Designing a minibinder against protein YciN

The target is protein YciN from Gammaproteobacteria.

Target sequence: MSPEHQVNEEKRPISRQSLLVEANDIIKHHDDYLHGMVADSVEQKNGVLVFRGEFFLDENGIPTLKSTAVFNMFKHLAHVLSEKYYLVD

Starting binder sequence: EVIYVEFRVSRRLIVSVARALALILRRQGARNVTVEEGEDDDDGIEVTISFEDPDDGTRYYLVLYADRNQ

This is the structural model for those sequences.
């Protein structure tokens, strides 16, 4: 007879709509938020969440300060939310 | 670990943007930077920049995509 083995917390299911609401709440409250940052869609690839949105290139296709910021923000979303959720439809 | 992020870019600029990003990433110290141009077919085109963060070794796939022209 042994003590119950404590299990770690597992990912919870989440709908696409709820996931995007939570993701955009994270974005808007983050210290690095810049006006116009939005995750407008999400996919799941091999258990990892993939967020999509605008990249804020200039007219000549050159990345701007917003490009760097949104890239780092979407990395953050992928890290935080992929640990908590898996996407269901 | 592997991270994907995806961004919509115009079809006309997608290759030049990807090449510019690769140069910027290399200048900033990213390792193993590659640019992989997908087939230009009926659904559109994707260009993937892959690279490793020099600080923590995380591998990123930055996917630029353009939908079929209208």
């Amino acid at each position: 007879m042994s003590p119950e083995h404590q299990v770690n917390e597992e990912k919870r299911p989440i709908s696409r709509q709820s996931l995007l609401v939570e993701a955009n709440d994270i974005i808007k409250h983050h210290d690095d938020y810049l006006h116009g940052m939005v995750a407008d869609s999400v996919e799941q690839k091999n258990g990892v969440l993939v967020f999509r949105g605008e990249f804020f290139l200039d007219e000549n296709g050159i990345p701007t300060l917003k490009s760097t910021a949104v890239f780092n923000m979407f990395k953050h979303l992928a890290h935080v939310l992929s640990e908590k959720y898996y996407l269901v439809d | 670990e592997v991270i994907y992020v995806e961004f919509r870019v115009s079809r006309r600029l997608i290759v030049s943007v990807a090449r510019a990003l690769a140069l910027i990433l290399r200048r900033q110290g990213a390792r193993n930077v590659t640019v992989e141009e997908g087939e230009d077919d009926d659904d559109g085109i994707e260009v993937t920049i892959s690279f490793e963060d020099p600080d923590d070794g995380t591998r990123y796939y930055l996917v630029l995509y353009a939908d079929r022209n209208q």

Every structure and effect reported here is a computed prediction, not a measurement.

Problem: Does the replacement Phe7Ile, in the binder's first strand, raise, lower or preserve predicted binding to the target?

Solution: It lowers it, so the starting design remains the current lead. Phe7 rests against a hydrophobic patch formed by the target's Phe55, Val70, Phe71 and Phe74. With isoleucine there, the binder cannot be placed reliably on the target. The smaller, branched side chain probably cannot fill the space that a flat ring occupies among these mostly aromatic neighbours.

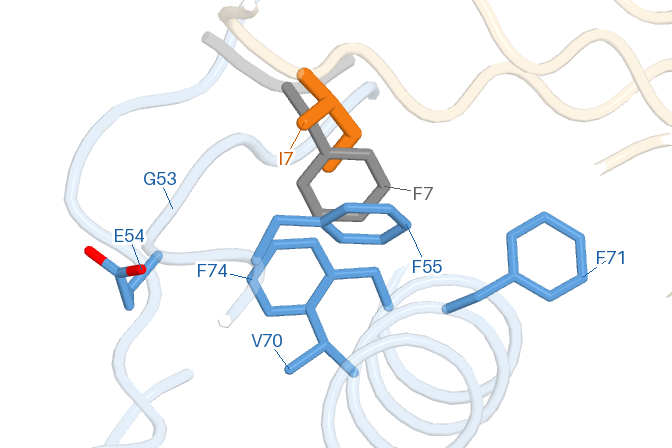
Phe7Ile, with the old side chain in gray, the new one in orange and target residues, including Phe55, Val70, Phe71 and Phe74, in blue. Here and below, any dashes link polar atoms that lie close in one sampled model; the text counts only contacts that most of the models share.

Problem: Does Tyr4Ile, also in the binder's first strand, raise predicted binding?

Solution: It does, and the variant becomes the current lead. Tyr4 lies against the target's Lys45 and Val50, whereas Ile4 touches only Val50. Nearby, binder Glu6 gains a backbone hydrogen bond with target Gly53. Isoleucine favors strand geometry, so it may help this strand pair with the target's while still giving Val50 a hydrophobic partner.

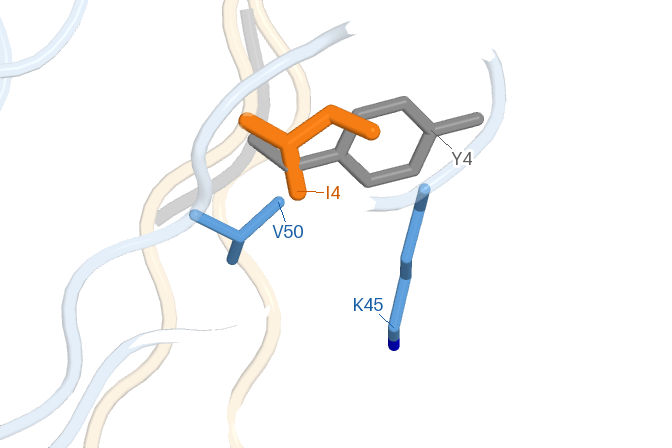
Tyr4Ile beside the target's Lys45 and Val50.

Problem: With Phe51Leu in its third strand and Tyr65Trp in its fourth, is the binder a weaker or stronger partner for the target?

Solution: Weaker, by prediction, and neither replacement is kept. Binder position 51 still meets target Phe71, which binder Leu25 now reaches too, but Trp65 loses the tyrosine's contact with target Arg52. Binder Glu6 also loses its backbone hydrogen bonds to the target's Phe51 and Gly53. Disturbed strand pairing may explain the result, though this round cannot assign it to either replacement.

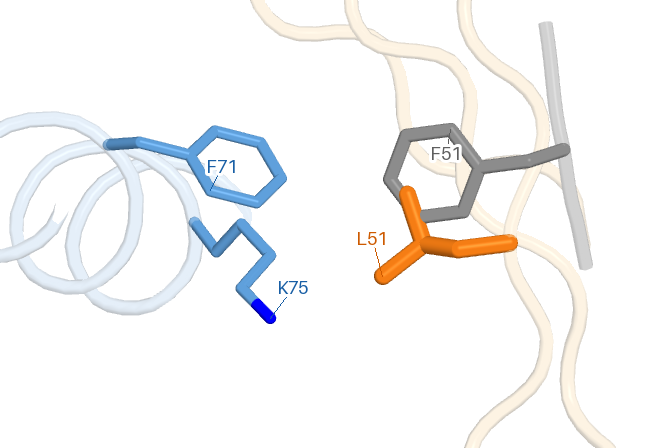
The binder's Phe51Leu near the target's Phe71 and Lys75.

Problem: Is Val5Trp, in the binder's first strand, worth pursuing for binding?

Solution: No, it is predicted to bind far worse, and valine stays. Val5 fits against Phe71, Phe74 and Lys75 on a target helix, while the tryptophan variant has no dependable docked arrangement. The site probably has room for a compact hydrophobic group but not a double ring.

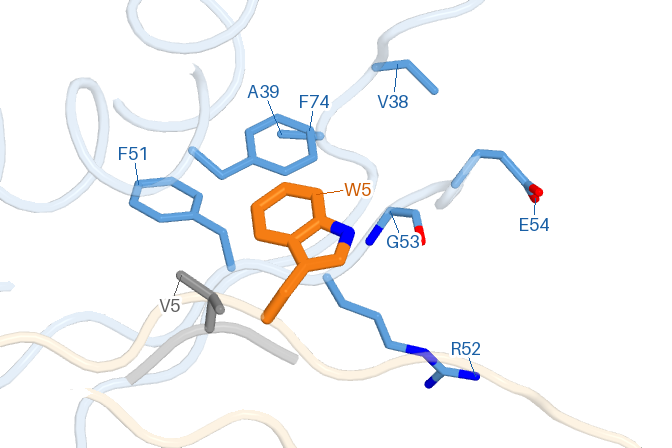
Val5Trp with target residues including Phe51, Arg52, Gly53 and Phe74.

Problem: Do Glu1Ser, at the binder's tip, and Tyr60His, in its fourth strand, together raise, lower or preserve predicted binding?

Solution: They lower it and are dropped. Glu1 grazes target His79, whereas Ser1 makes no lasting contact. Tyr60 lies against target Lys75, which His60 only brushes, and the backbone bond from binder Glu6 to target Gly53 disappears. A smaller ring may cover the lysine's hydrocarbon stem less well, but the replacements' effects cannot be separated.

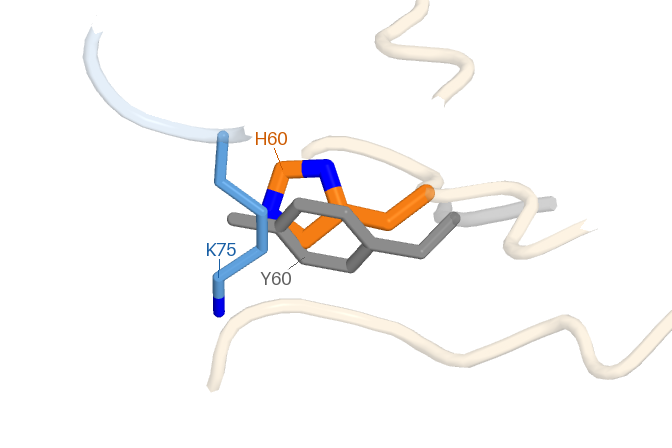
Tyr60His next to the target's Lys75.

Problem: Does Leu13Ser, in the binder's helix, raise predicted binding?

Solution: It doesn't; predicted binding is about flat, and the current lead stands. Leu13 skims target Gly61, and Ser13 lightly touches the target's Leu57 and Gly61, while binder Val9 gains contact with target Phe55. The leucine's hydrophobic bulk seems to contribute little here.

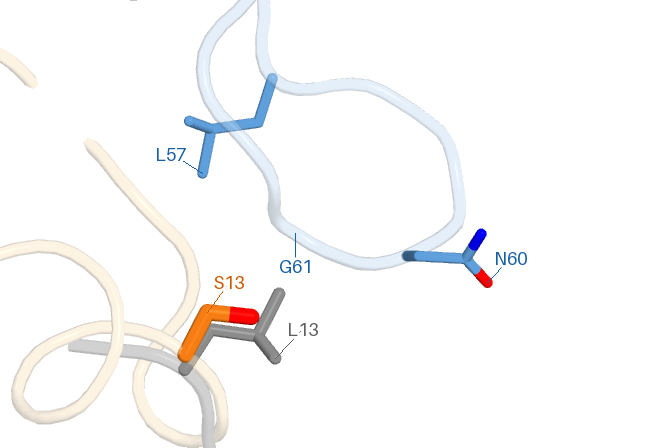
Leu13Ser near the target's Leu57, Asn60 and Gly61.

Problem: With Glu6Trp in its first strand and Leu62Phe in its fourth, is the binder a weaker or stronger partner?

Solution: Far weaker, the prediction suggests, so the pair is discarded. In the current lead, Glu6 forms salt bridges with the target's Lys45 and Arg52, leans on its Val50 and bonds to its backbone, while Leu62 meets target Phe71. The variant's position on the target is uncertain. Lost charge pairing, crowding by larger rings, or both could be responsible.

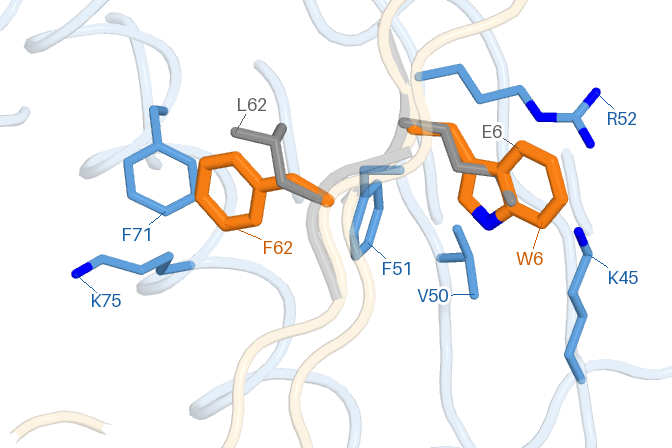
Glu6Trp and Leu62Phe laid onto the earlier design's pose, with target residues including Lys45, Val50, Arg52 and Phe71.

Problem: Is Ile24Arg, in the binder's helix, worth pursuing for binding?

Solution: Yes, it is predicted to bind better and becomes the current lead. Ile24 touches target Pro63 in the starting design but has no consistent contact going into this round. Arg24 reaches that proline. No salt bridge appears, so the benefit may come from arginine's long stem lying against the ring.

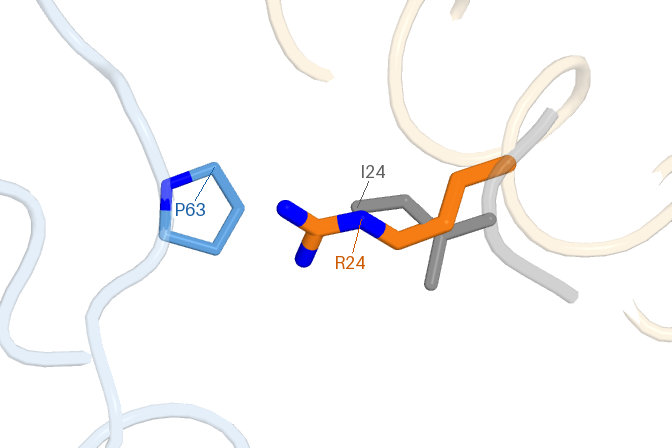
Ile24Arg beside the target's Pro63.

Problem: Does Ile3Leu, in the binder's first strand, raise, lower or preserve predicted binding?

Solution: It lowers it sharply, and isoleucine stays. Ile3 sits against target Lys75, whereas Leu3 finds no stable partner. The side chains are equal in size, so shape is the likely cause: isoleucine branches next to the backbone, which suits a strand and may aim it toward the lysine.

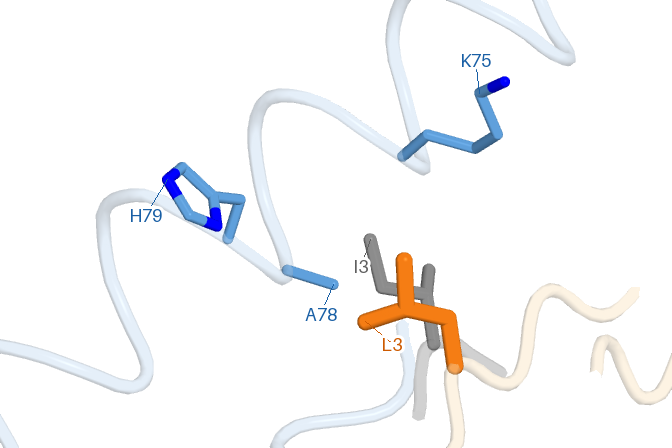
Ile3Leu with the target's Lys75, Ala78 and His79.

Problem: Do Leu13His and Ser16Arg, both in the binder's helix, raise predicted binding?

Solution: They do, and both enter the current lead. His13 settles against target Gly61, which leucine only skims. Ser16 has no regular contact, but Arg16 donates a hydrogen bond to the backbone of target Asn60. Binder Val17 loses its contact with target Gly61. Polar side chains with enough reach seem to suit this target loop, though neither replacement is tested alone.

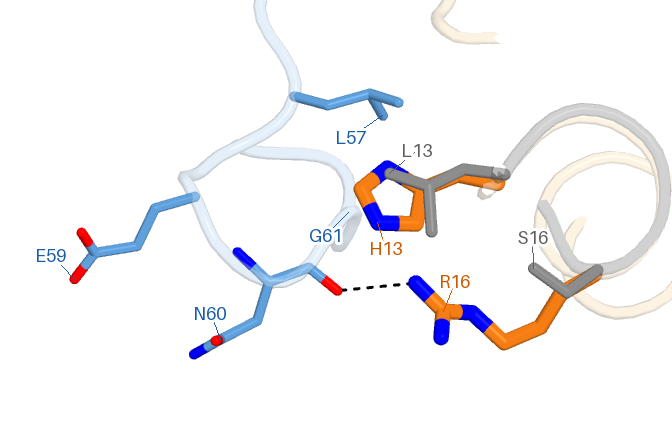
Leu13His and Ser16Arg by the target's Leu57, Glu59, Asn60 and Gly61.

Problem: With Phe7Gln in its first strand and Leu21Asp in its helix, is the binder a weaker or stronger partner?

Solution: Much weaker, as modelled, and the current lead stands. Phe7 occupies the target's aromatic patch, and Leu21 covers the target's Phe55 and Pro63. The variant yields no trustworthy complex. Burying an amide and a negative charge against these nonpolar surfaces probably strips them of water without offering new partners.

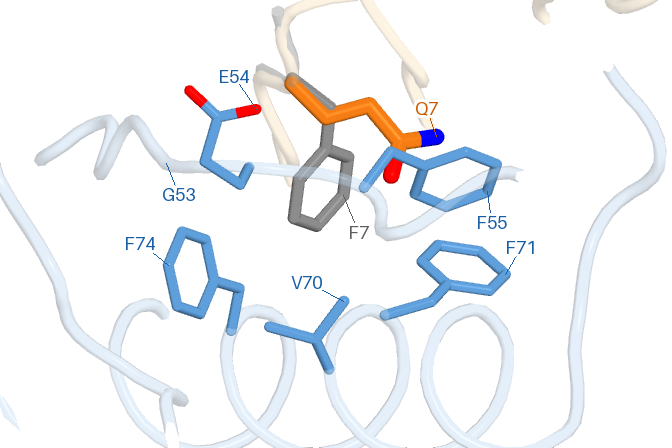
Phe7Gln laid onto the earlier design's pose, with target residues including Phe55, Val70, Phe71 and Phe74.

Problem: In the binder that now carries His13 and Arg16, is Ile3Leu worth pursuing for binding?

Solution: No, it is expected to bind worse and is left out. Leucine again gives up the contact with target Lys75 and gains no steady substitute. The penalty is smaller than before, but the altered helix does not remove the preference for isoleucine.

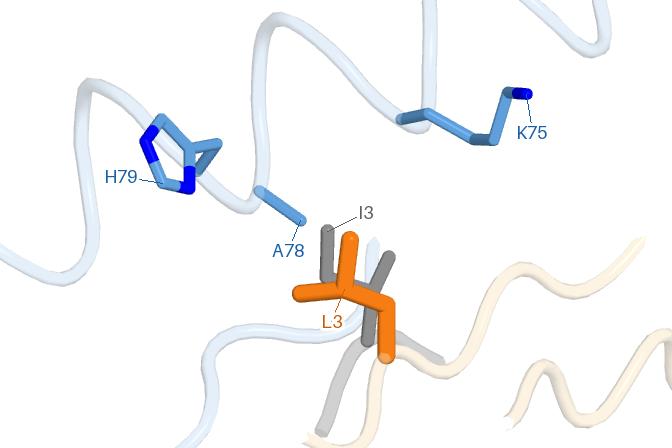
Ile3Leu near the target's Lys75, Ala78 and His79.

Problem: Does Glu6Ile, in the binder's first strand, raise, lower or preserve predicted binding?

Solution: It lowers it, so glutamate stays. Ile6 keeps the contacts with the target's Val50 and Arg52 and the backbone bonds to its Phe51 and Gly53, but cannot form salt bridges with its Lys45 and Arg52. Binder Arg8 also loses a salt bridge to target Asp40, and binder Tyr65 parts from target Arg52. Since strand pairing survives, the lost charge interactions are the likely cost.

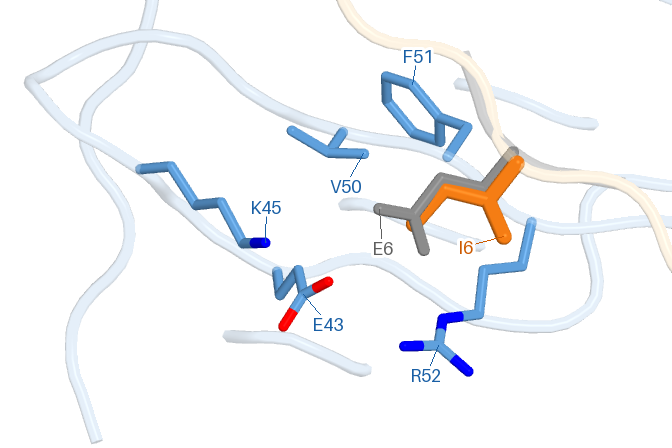
Glu6Ile with target residues including Lys45, Val50 and Arg52.

Problem: Do Ile14Val and Ala20Leu, both in the binder's helix, raise predicted binding?

Solution: They do, and this variant becomes the current lead. Position 14 makes no sustained target contact with either side chain. Leu20 just reaches the target's Ile62 and Pro63, which alanine does not. Extra hydrophobic cover may help, but such light contact does not fully explain the gain, and Val14 may contribute indirectly.

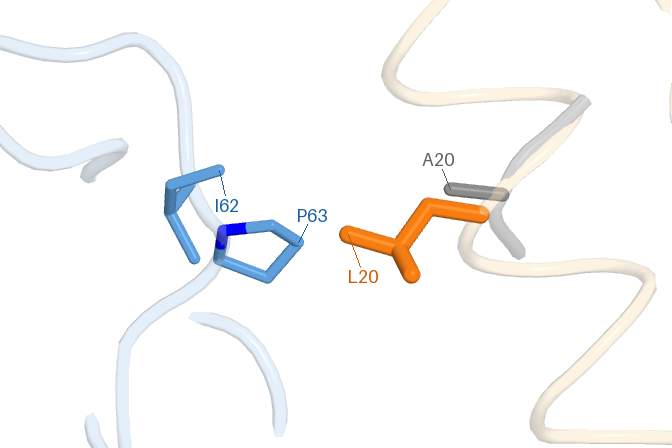
Ala20Leu beside the target's Ile62 and Pro63.

Problem: With Pro54Ala in one of its loops, is the binder a weaker or stronger partner?

Solution: Apparently neither; predicted binding is about the same, and proline is retained. Neither side chain engages the target consistently, so proline's rigidity here seems to matter little to the interface.

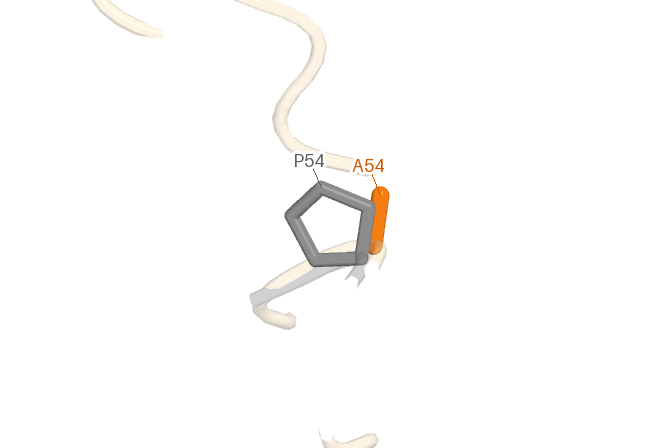
Pro54Ala, with no target residue close enough to be drawn.

Problem: Is the variant with Asp43Gly, in a binder loop, and Tyr65Phe, in the fourth strand, worth pursuing?

Solution: Not for binding, which is predicted to be essentially unchanged, so the current lead stands. Position 43 has no persistent target contact before or after. Phe65 lies against target Arg52 as tyrosine does, and binder Arg8 gains contact with target Glu54. This suggests that the tyrosine's hydroxyl is dispensable.

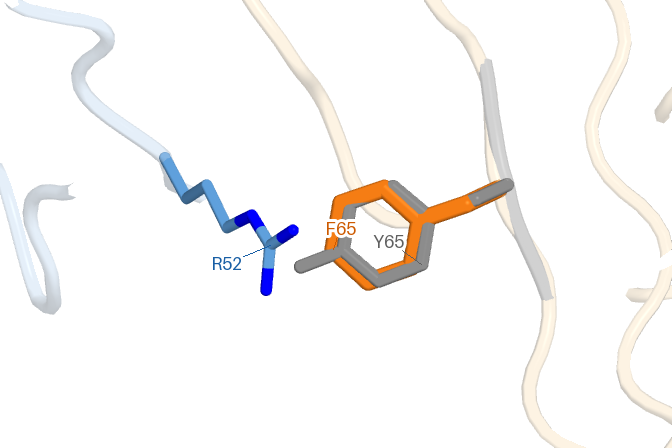
Tyr65Phe next to the target's Arg52.

Problem: Do Ile3Leu, in the binder's first strand, and Thr58Leu, in its fourth, together raise, lower or preserve predicted binding?

Solution: They lower it and are not kept. Position 3 trades the target's Lys75 for its Ala78 and His79. Leu58 brushes target His79, where threonine has no steady contact, and binder Asp53 gains a salt bridge with target Lys75. These additions apparently do not compensate. The result fits the earlier Ile3Leu rounds, though Thr58Leu's own effect is unknown.

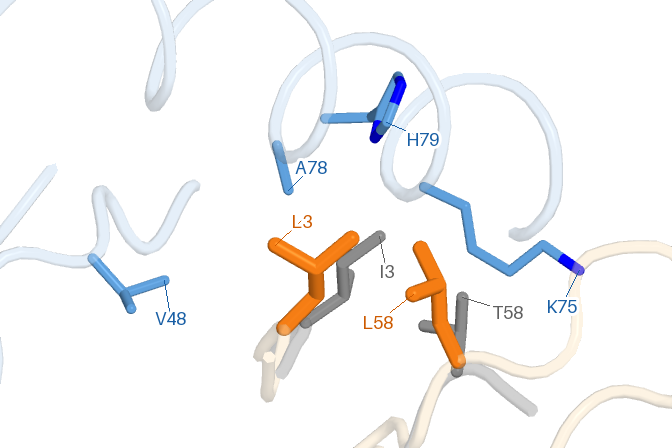
Ile3Leu and Thr58Leu with the target's Val48, Lys75, Ala78 and His79.

The best design overall carries Tyr4Ile, Leu13His, Ile14Val, Ser16Arg, Ala20Leu and Ile24Arg. Its predicted binding is far better than the starting design's, and its interface is modelled with confidence.

Its sequence: EVIIVEFRVSRRHVVRVARLLALRLRRQGARNVTVEEGEDDDDGIEVTISFEDPDDGTRYYLVLYADRNQ

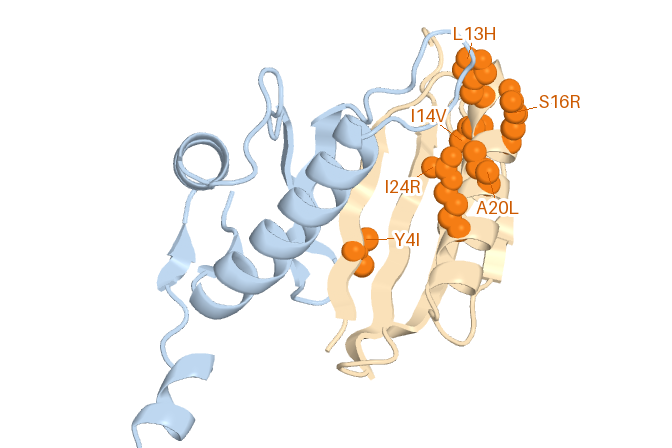
The whole final complex, with the target in pale blue, the binder in pale orange and side chains that differ from the start as orange spheres.

The predictions favor a binder whose first strand pairs with the target backbone at Phe51 and Gly53. Along that binder strand, they favor compact, branched side chains at Ile3, Ile4 and Val5, and an aromatic ring at Phe7 for the target's hydrophobic patch. Complementary charges accompany these, with binder Glu6 facing the target's Lys45 and Arg52, and binder Arg8 facing its Asp40 and Glu54.

Around this strand, the binder's hydrophobic Phe51 and Leu62 cover target Phe71, while its Tyr60 and Tyr65 rest on the target's Lys75 and Arg52, respectively. Along the target loop from Phe55 to Pro63, the favored binder combines nonpolar Val9, Val17 and Leu21 with polar His13 and Arg16. Its Arg24 and its Val14 and Leu20 pair are also favored, although none holds a firm target contact in the final model.

The predictions argue against leucine at binder position 3, great bulk at 5, loss of the negative charge at 6 and loss of the ring at 7. They also disfavor making positions 7 and 21 polar together, and combinations that loosen the backbone pairing between binder and target.